# Changing a minibinder against a methionine ABC transporter substrate-binding protein

The target is a methionine ABC transporter substrate-binding protein from Bacillota, or possibly one domain of it.

Target sequence: MSFSFYTLKDDEGQLNPALADKQIDANYFQHVPYLESVSKEKGYQFTVAGKIHVEPIGFYSQKIKSKSQLKSGAKIAIPNNPSNEYRSLVLLEANGLIKLKKGLANYQATPADILSNPQKFQFIEVDAAQLTQSLPDVDGAVINTNFVLDAKIDPNSALFRENANSTYANVIVVRKGDENRPEIKKLIAVLQTSAAKKFLLDKYKGAVVPEF

Starting binder sequence: MLYLYASTLSLEMKTNEEDGSFEVYLYDSDGVVLKIVVKDGKAKLYIIDDDGDDEEVEVEVEVDE

Modelled complex:
């Protein structure tokens, strides 16, 4: 029996439909909050076969070199999709720039949920794939690491990044019941090795962090 | 509403049903960065550099037991 994946470069929007339609046996492109949200919306019967890595989201700027240089009224671009917008606002709160309302549902917040914005930052909600292109037009942007790498921006140039956090781990996803298939178990066993862990740490130096 | 996802890595697995061996390829936007070959119950990792040259790292993993 052949085992197949679909590569991320072709059409990421089709990876969950392809899994549901049994066109592929697994996918690896999404973090857990994304999977939970899309599964609730679409009714997918999927499960996580293994956690592989997290990519800490970061704040980038072409205009300043530290968060202390953010002026009153600074323009800050953030992703406009629910899970990464929430994630971005949490990053800003963790760095002392804003305070969010308590009791927010996981993976959902907008600037309207900010309780305290003492520097009166202007938040600009932008499609995640366009955030790197917005850098010349804003004082800073919160950008997912994969888009930073795609734009050939050094991810270590981030003024600050979130701590490694298994909540946003990227995972191998299968249809429910398939997590116990021998082929899936073998895949997880070879990926979750100390050698693979060392490779990821050495290659990506904190931009891609193993979660095994 | 479109949920955008963000992952630097992608993965491909190729199997040979004749002998049960398989290969796992890990990619980033620049191409293959890690190749894992599993044959006869043993795994070998090949770290691929920017020139496409590899460095073999042998790993003991029991994948058939």
């Amino acid at each position: 029996m052949s085992f197949s994946f679909y590569t991320l470069k072709d059409d990421e929007g089709q990876l969950n439909p392809a899994l549901a339609d049994k066109q592929i046996d697994a996918n690896y492109f999404q973090h857990v909050p994304y999977l939970e949200s899309v599964s609730k919306e679409k009714g997918y019967q999927f499960t996580v076969a293994g956690k592989i890595h997290v990519e800490p989201i970061g704040f980038y700027s072409q205009k300043i070199k530290s968060k202390s240089q953010l002026k009153s009224g600074a323009k800050i671009a953030i992703p406009n999709n629910p899970s990464n917008e929430y994630r971005s606002l949490v990053l800003l709160e963790a760095n002392g720039l804003i305070k969010l309302k308590k009791g927010l549902a996981n993976y959902q917040a907008t600037p309207a949920d900010i309780l305290s914005n003492p520097q009166k930052f202007q938040f600009i909600e932008v499609d995640a794939a366009q955030l790197t292109q917005s850098l010349p037009d804003v004082d800073g942007a919160v950008i997912n690491t994969n888009f930073v790498l795609d734009a050939k921006i050094d991810p270590n140039s981030a003024l600050f990044r979130e701590n490694a956090n298994s909540t946003y781990a990227n995972v191998i996803v299968v249809r429910k019941g398939d997590e116990n298939r021998p082929e899936i178990k073998k895949l997880i066993a070879v990926l979750q090795t100390s050698a693979a862990k060392k490779f990821l740490l050495d290659k990506y130096k904190g931009a891609v962090v193993p979660e095994f | 509403m479109l949920y955008l996802y963000a992952s630097t890595l992608s993965l491909e697995m190729k199997t040979n049903e004749e002998d049960g061996s398989f290969e796992v390829y890990l990619y980033d936007s620049d191409g293959v960065v890690l190749k894992i070959v599993v044959k006869d119950g043993k795994a070998k990792l090949y770290i691929i550099d920017d020139d496409g040259d590899d460095e073999e790292v042998e790993v003991e993993v029991e994948v058939d037991e």

All structures and binding outcomes here are computed predictions, not measurements.

## Ala6→Glu/Leu9→Gln

What happens when binder loop residues Ala6 and Leu9 become Glu and Gln? The variant is predicted to bind worse than the starting design, which remains the current lead.

Ala6 only grazes the target, whereas Glu6 hydrogen bonds to target His31, Asn84 and Asn170 in a shifted pose. Leu9 nestles among target Tyr28, His53, Tyr204 and Val208. Gln9 keeps Tyr204 and hydrogen bonds to Tyr28, but loses the others. The new bonds may not repay the lost hydrophobic packing, though either change could be responsible.

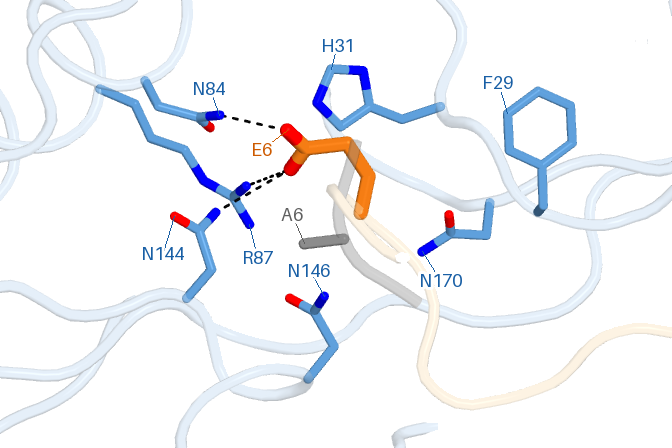
Ala6→Glu near target His31, Asn84 and Asn170, with the old side chain gray, the new one orange and target residues blue. The close-ups each come from a single predicted structure, whose polar contacts are dashed; the text goes by what most predictions agree on, which may be fewer bonds.

## Glu17→Lys/Leu26→Tyr

How does the binder take Lys for Glu17 in a loop and Tyr for Leu26 in its second strand? It is predicted to bind worse, so neither is kept.

Both original residues make only faint contact. Lys17 now rests against target Ser2, and Tyr26 against target Leu191. However, binder Ser7 loses target Phe29 and binder Leu9 loses target Tyr28. Perhaps the bulkier ring at 26 unsettles that loop.

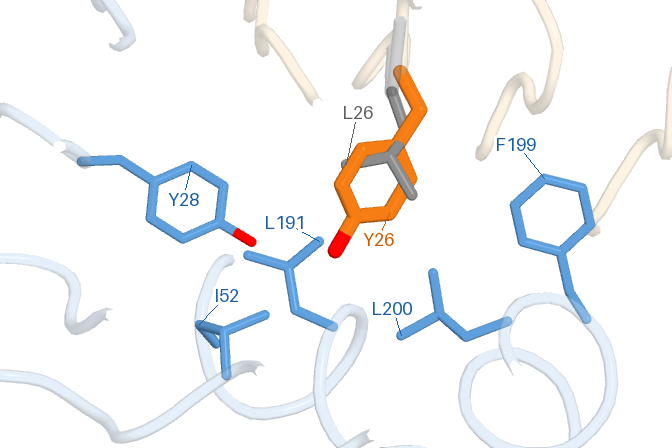
Leu26→Tyr with target Tyr28, Leu191, Phe199 and Leu200.

## Glu17→Tyr

Does Tyr in place of binder Glu17 make a difference? Predicted binding is about the same, and the current lead stands.

Glu17 brushes target Met1 and Ser2, and Tyr17 brushes Ser2 and Phe3. In this pose the position seems too peripheral for a ring to bury much surface.

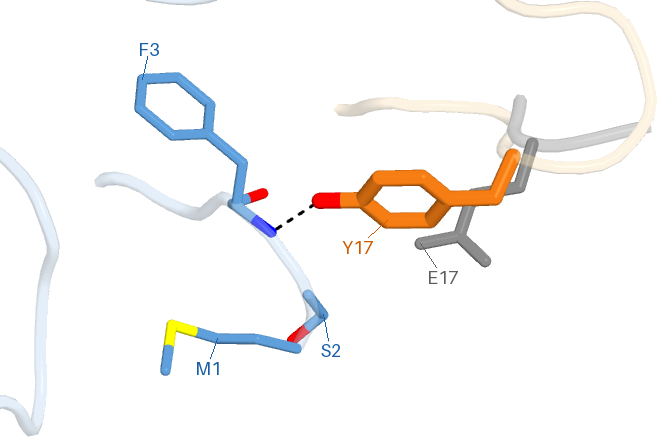
Glu17→Tyr beside target Met1, Ser2 and Phe3.

## Thr8→Val/Leu9→Gln

What if the binder's loop takes Val at Thr8 and Gln at Leu9? This pair is predicted to bind far worse and is dropped.

Thr8 hydrogen bonds to target Glu55 through both backbone and side chain, while touching target Leu149 and Val208. Valine has a similar shape but no hydroxyl, and Gln9 puts a polar group into Leu9's largely aromatic surroundings. The variant has no reliable placement on the target, plausibly because neighbouring anchors weaken together.

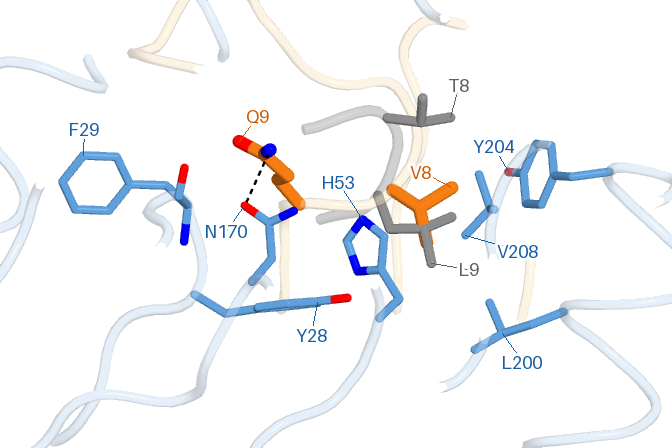
Thr8→Val/Leu9→Gln with target Tyr28, His53, Tyr204 and Val208.

## Glu17→Trp

Is the larger Trp any different as a replacement for binder Glu17? The design is predicted to bind about as well as the current lead, which stays.

Trp17 trades glutamate's faint touch on the target's N-terminus for no consistent contact at all. Like tyrosine, it apparently finds nothing to fill.

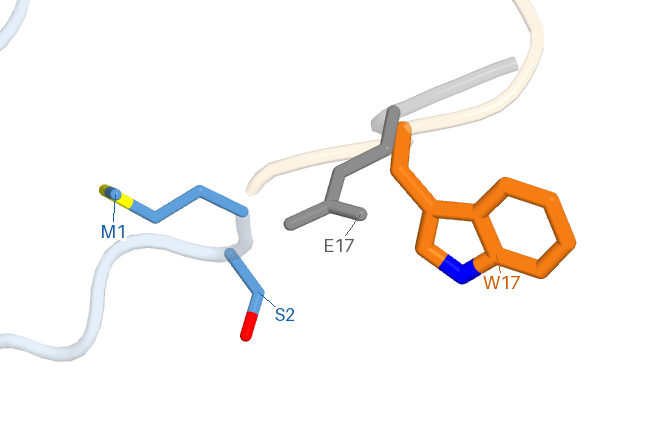
Glu17→Trp near target Met1 and Ser2.

## Leu9→Glu/Val33→Ile

How do Glu at binder Leu9 and Ile at Val33, in the third strand, fare? Together they are predicted to bind far worse, and both are discarded.

With no dependable pose, the new contacts cannot be read. Val33 lies against target Phe199, and isoleucine adds just one carbon. The likelier problem is Glu9, since burying a charge beside target Tyr28 and Tyr204 would be costly, but this trial cannot separate them.

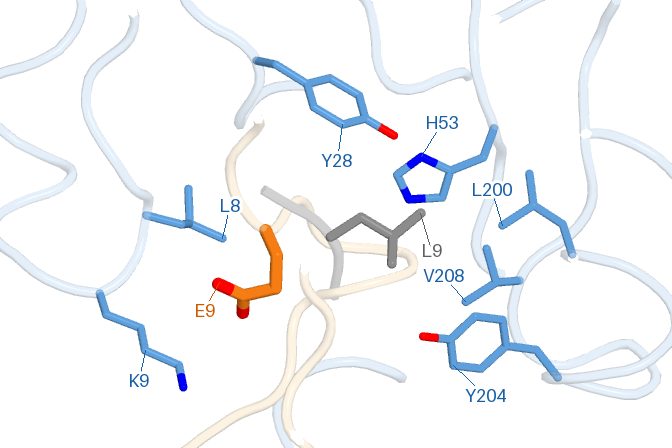
Leu9→Glu laid onto the earlier design's pose, with target Tyr28, His53, Tyr204 and Val208.

## Leu4→Gln/Ala6→Gly

What comes of turning binder loop residues Leu4 and Ala6 into Gln and Gly? The result is predicted to bind better and becomes the current lead.

Leu4 skims target Tyr34, while Gln4 also skims Asn81, Asn84, Ala128 and Phe147. Position 6 stays in light contact, now with target Phe29 and Glu55. Such weak contacts do not explain the gain, although glycine's flexibility might help the loop settle.

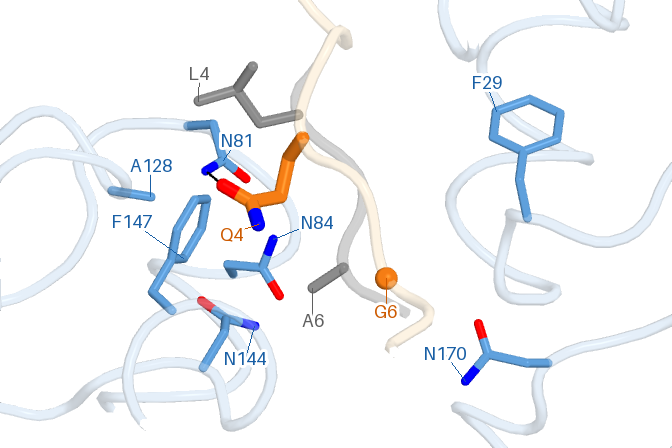
Leu4→Gln/Ala6→Gly with target Phe29, Asn81, Asn84, Ala128 and Phe147.

## Asp30→Asn/Ile36→Ser

Does it matter if binder Asp30, in a loop, becomes Asn and Ile36, in the third strand, becomes Ser? Predicted binding hardly moves, and the pair is not adopted.

Neither residue at 30 holds a steady contact here. Ser36 gives up most of isoleucine's packing against target Val190. The pose shifts, loosening other contacts with that target helix while binder Leu11 gains a backbone hydrogen bond to target Tyr28. These effects may cancel.

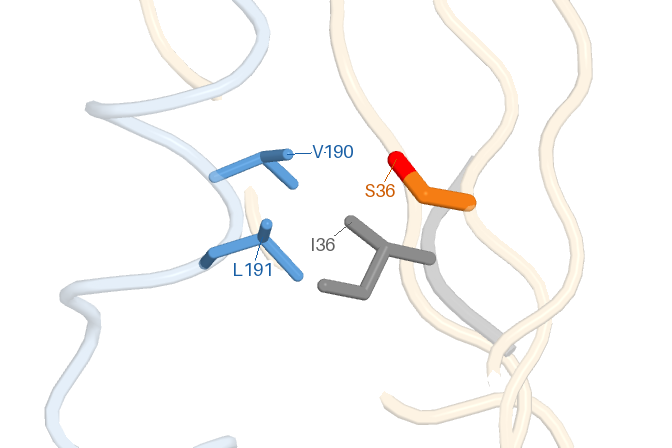
Ile36→Ser beside target Val190 and Leu191.

## Ser7→Pro/Thr15→Ile

What do Pro for Ser7 and Ile for Thr15 do in the binder's loops? The variant is predicted to bind better, and it takes over as the current lead.

Pro7 lies against target Phe29, as serine did, and may stiffen the loop. Thr15 only grazed target Phe3, but in the shifted pose Ile15 makes a backbone hydrogen bond to target Asp25 and rests against Asp25 and Glu183. Binder Tyr5 also reaches target Ala128, while some contacts with the target's helices slip away. Neither change can take the credit alone.

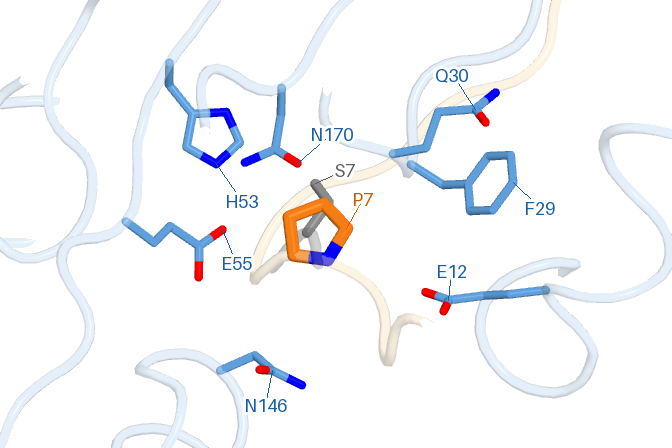
Ser7→Pro with target Phe29, His53, Glu55 and Asn170.

## Tyr3→His/Glu17→Asn

Where do His at Tyr3 and Asn at Glu17, both in binder loops, leave the design? It is predicted to bind worse, and the current lead holds.

Position 3 makes only glancing contacts either way. Glu17, however, now forms a salt bridge with target Arg181 in the current lead, despite the like charge of target Asp25 nearby. Neutral Asn17 loses that bridge. The pose also shifts, breaking backbone hydrogen bonds from binder Leu11 and Met13 to target Tyr28 and Asp25. Losing this strand pairing may account for the decline.

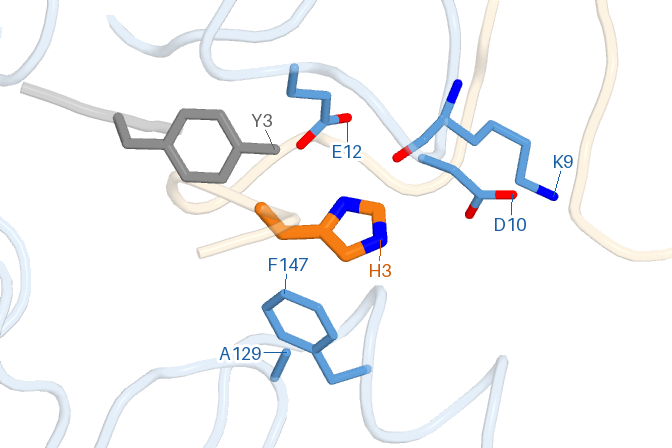
Tyr3→His with target Glu12, Ala129 and Phe147, the old binder laid onto the new pose.

## Ser29→Phe

What does Phe do in place of Ser29, in the loop after the binder's second strand? It is predicted to bind better, giving a new current lead.

Ser29 hydrogen bonds to target Asp150. Phe29 instead lays its ring against target Asn146 and Asp150, and neighbouring binder Asp28 gains packing against target Tyr204, though binder Gln4 loses some contacts. Even polar residues offer surface for a ring to cover, which is probably worth more here than serine's hydrogen bond.

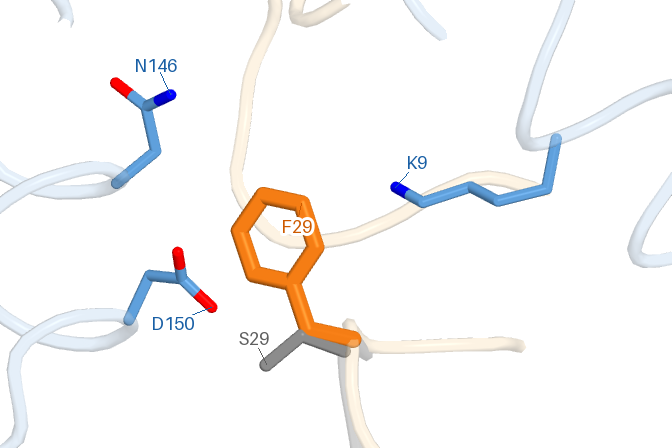
Ser29→Phe with target Lys9, Asn146 and Asp150.

## Tyr5→Gly/Pro7→Asn

How does the binder's N-terminal loop respond to Gly at Tyr5 and Asn at Pro7? The design is predicted to bind worse, so both are set aside.

Tyr5 hydrogen bonds to target Asp127 and leans on Ala128 and Phe147, which glycine cannot do. Pro7 sits against target Phe29, His53 and Asn170. Asn7 stays there and adds hydrogen bonds to His53 and the backbone of target Tyr28. But the pose moves, and binder Leu11 loses its backbone bond to Tyr28, so local gains may be outweighed.

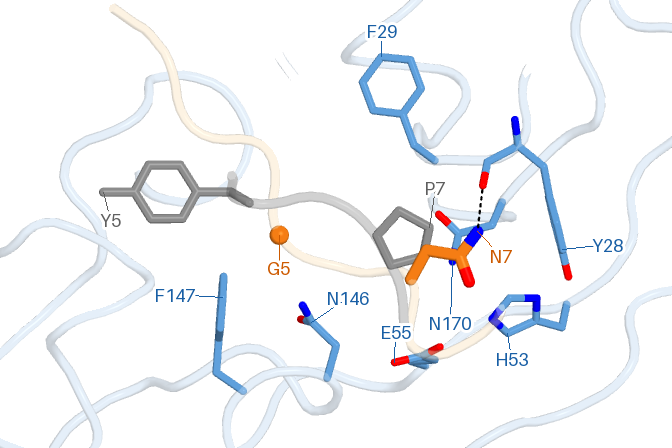
Tyr5→Gly/Pro7→Asn with target Tyr28, Phe29, His53, Phe147 and Asn170.

## Pro7→Lys

What about Lys for binder Pro7, on its own? The prediction is that it binds worse, and proline stays.

Lys7 keeps target Phe29 and gains hydrogen bonds to target Tyr28 and Asn146, but loses the packing against His53 and Asn170. Proline's compact, rigid ring seems to suit this spot better than a long, flexible chain.

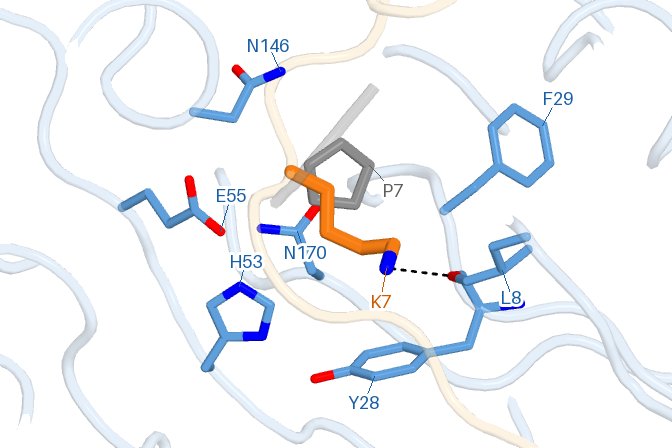
Pro7→Lys with target Tyr28, Phe29, His53, Asn146 and Asn170.

## Leu45→Glu

What follows when Leu45, in the binder's fourth strand, becomes Glu? This variant is predicted to bind worse and is not kept.

Leu45 covers target Val190 and Ala196, whereas Glu45 retains only Val190. Binder Leu34 also loses target Phe199. A carboxylate is probably a poor match for this hydrophobic helical surface.

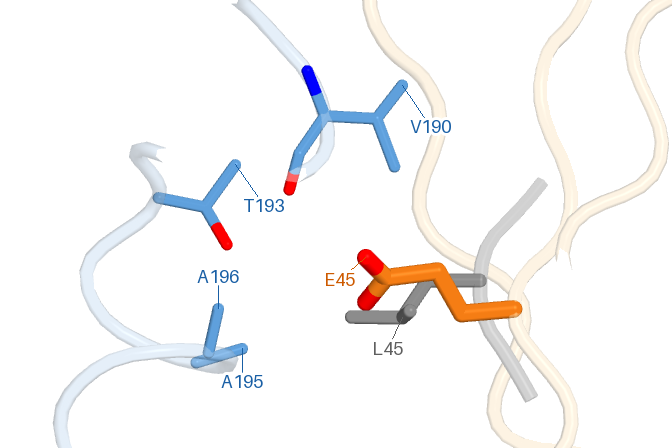
Leu45→Glu with target Val190, Thr193, Ala195 and Ala196.

## Tyr25→Met

Does replacing Tyr25 with Met in the binder's second strand matter? The design is predicted to bind worse, leaving the current lead in place.

Tyr25 has no consistent target contact, and Met25 merely brushes target Ser4, so direct contacts do not explain the result. Binder Asp28 loses its packing against target Tyr204, which hints that tyrosine may support the binder's own shape.

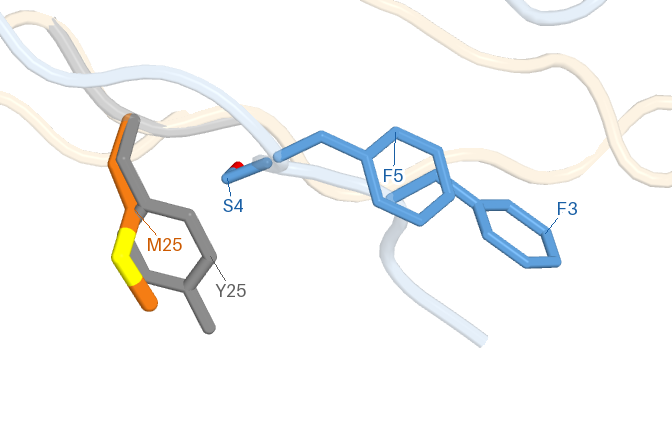
Tyr25→Met near target Phe3, Ser4 and Phe5.

## Tyr5→Gly

How does Gly at binder Tyr5 fare alone? It is predicted to bind worse, so tyrosine is retained.

The hydrogen bond to target Asp127 and the packing against Ala128 and Phe147 disappear, leaving faint contacts with nearby target asparagines. With the change isolated, tyrosine's ring and hydroxyl look like a real contribution.

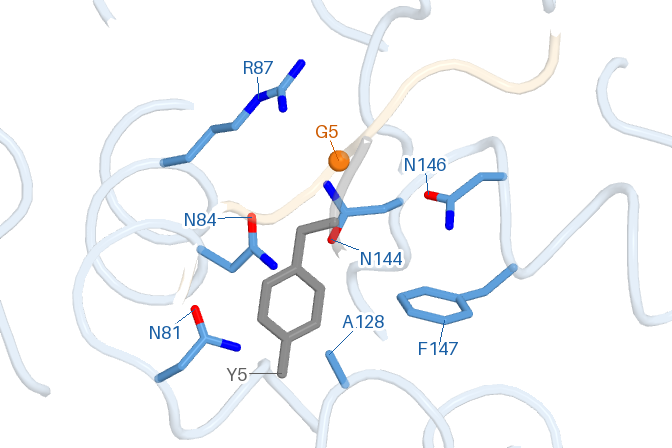
Tyr5→Gly with target Asn84, Ala128, Asn144, Asn146 and Phe147.

## Pro7→Asn/Ile47→Arg

What happens with Asn at binder Pro7 and Arg at Ile47, in the fourth strand? The pair is predicted to bind far worse and is discarded.

Asn7 again hydrogen bonds to target Tyr28 and His53, and again the pose shifts and binder Leu11 loses its backbone bond. Arg47 still touches target Phe199, as isoleucine did, but brings a charge to a hydrophobic patch. That may deepen the loss, though neither change is tested alone.

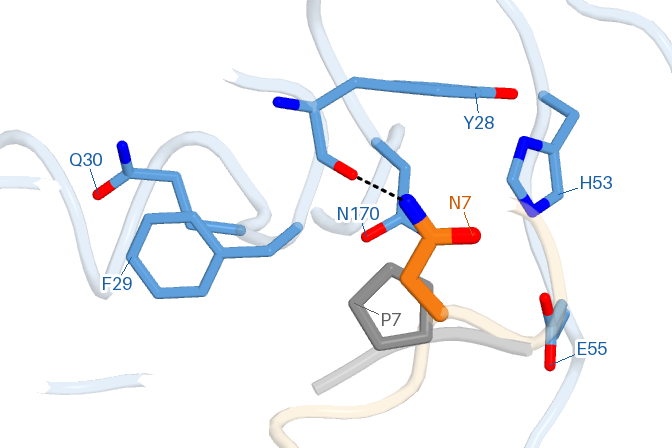
Pro7→Asn with target Tyr28, Phe29, His53 and Asn170.

## What the target wants from a binder

The best design overall carries Leu4→Gln/Ala6→Gly/Ser7→Pro/Thr15→Ile/Ser29→Phe. It is predicted to bind far better than the start, with a confidently modelled interface.

Final binder sequence: MLYQYGPTLSLEMKINEEDGSFEVYLYDFDGVVLKIVVKDGKAKLYIIDDDGDDEEVEVEVEVDE

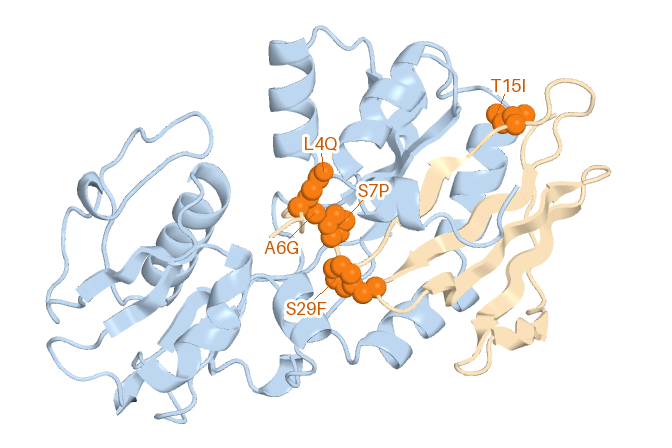
The whole final complex, with the target pale blue, the binder pale orange and side chains that differ from the start as orange spheres.

The predictions favor a closely fitted N-terminal binder loop. It needs an aromatic hydrogen bond donor at 5 for target Asp127 and Phe147, and proline at 7 against target Phe29 and His53. They also favor keeping Thr8 for target Glu55 and hydrophobic Leu9 between target Tyr28 and Tyr204, although these were only changed in pairs.

Further along, the favored design pairs the backbone of binder residues 11, 13 and 15 with the target strand from Asp25 to Tyr28, and holds Glu17 by target Arg181. An aromatic ring at binder 29 covers target Asn146 and Asp150. Hydrophobic side chains at binder 33, 34, 45 and 47 meet the helical surface around target Val190, Ala196 and Phe199.

The predictions argue against polar or charged residues at binder 9, charge at 45 and possibly 47, and replacing Tyr5, Pro7 or Tyr25. Above all, they favor preserving packing and backbone pairing over trading them for extra side-chain hydrogen bonds.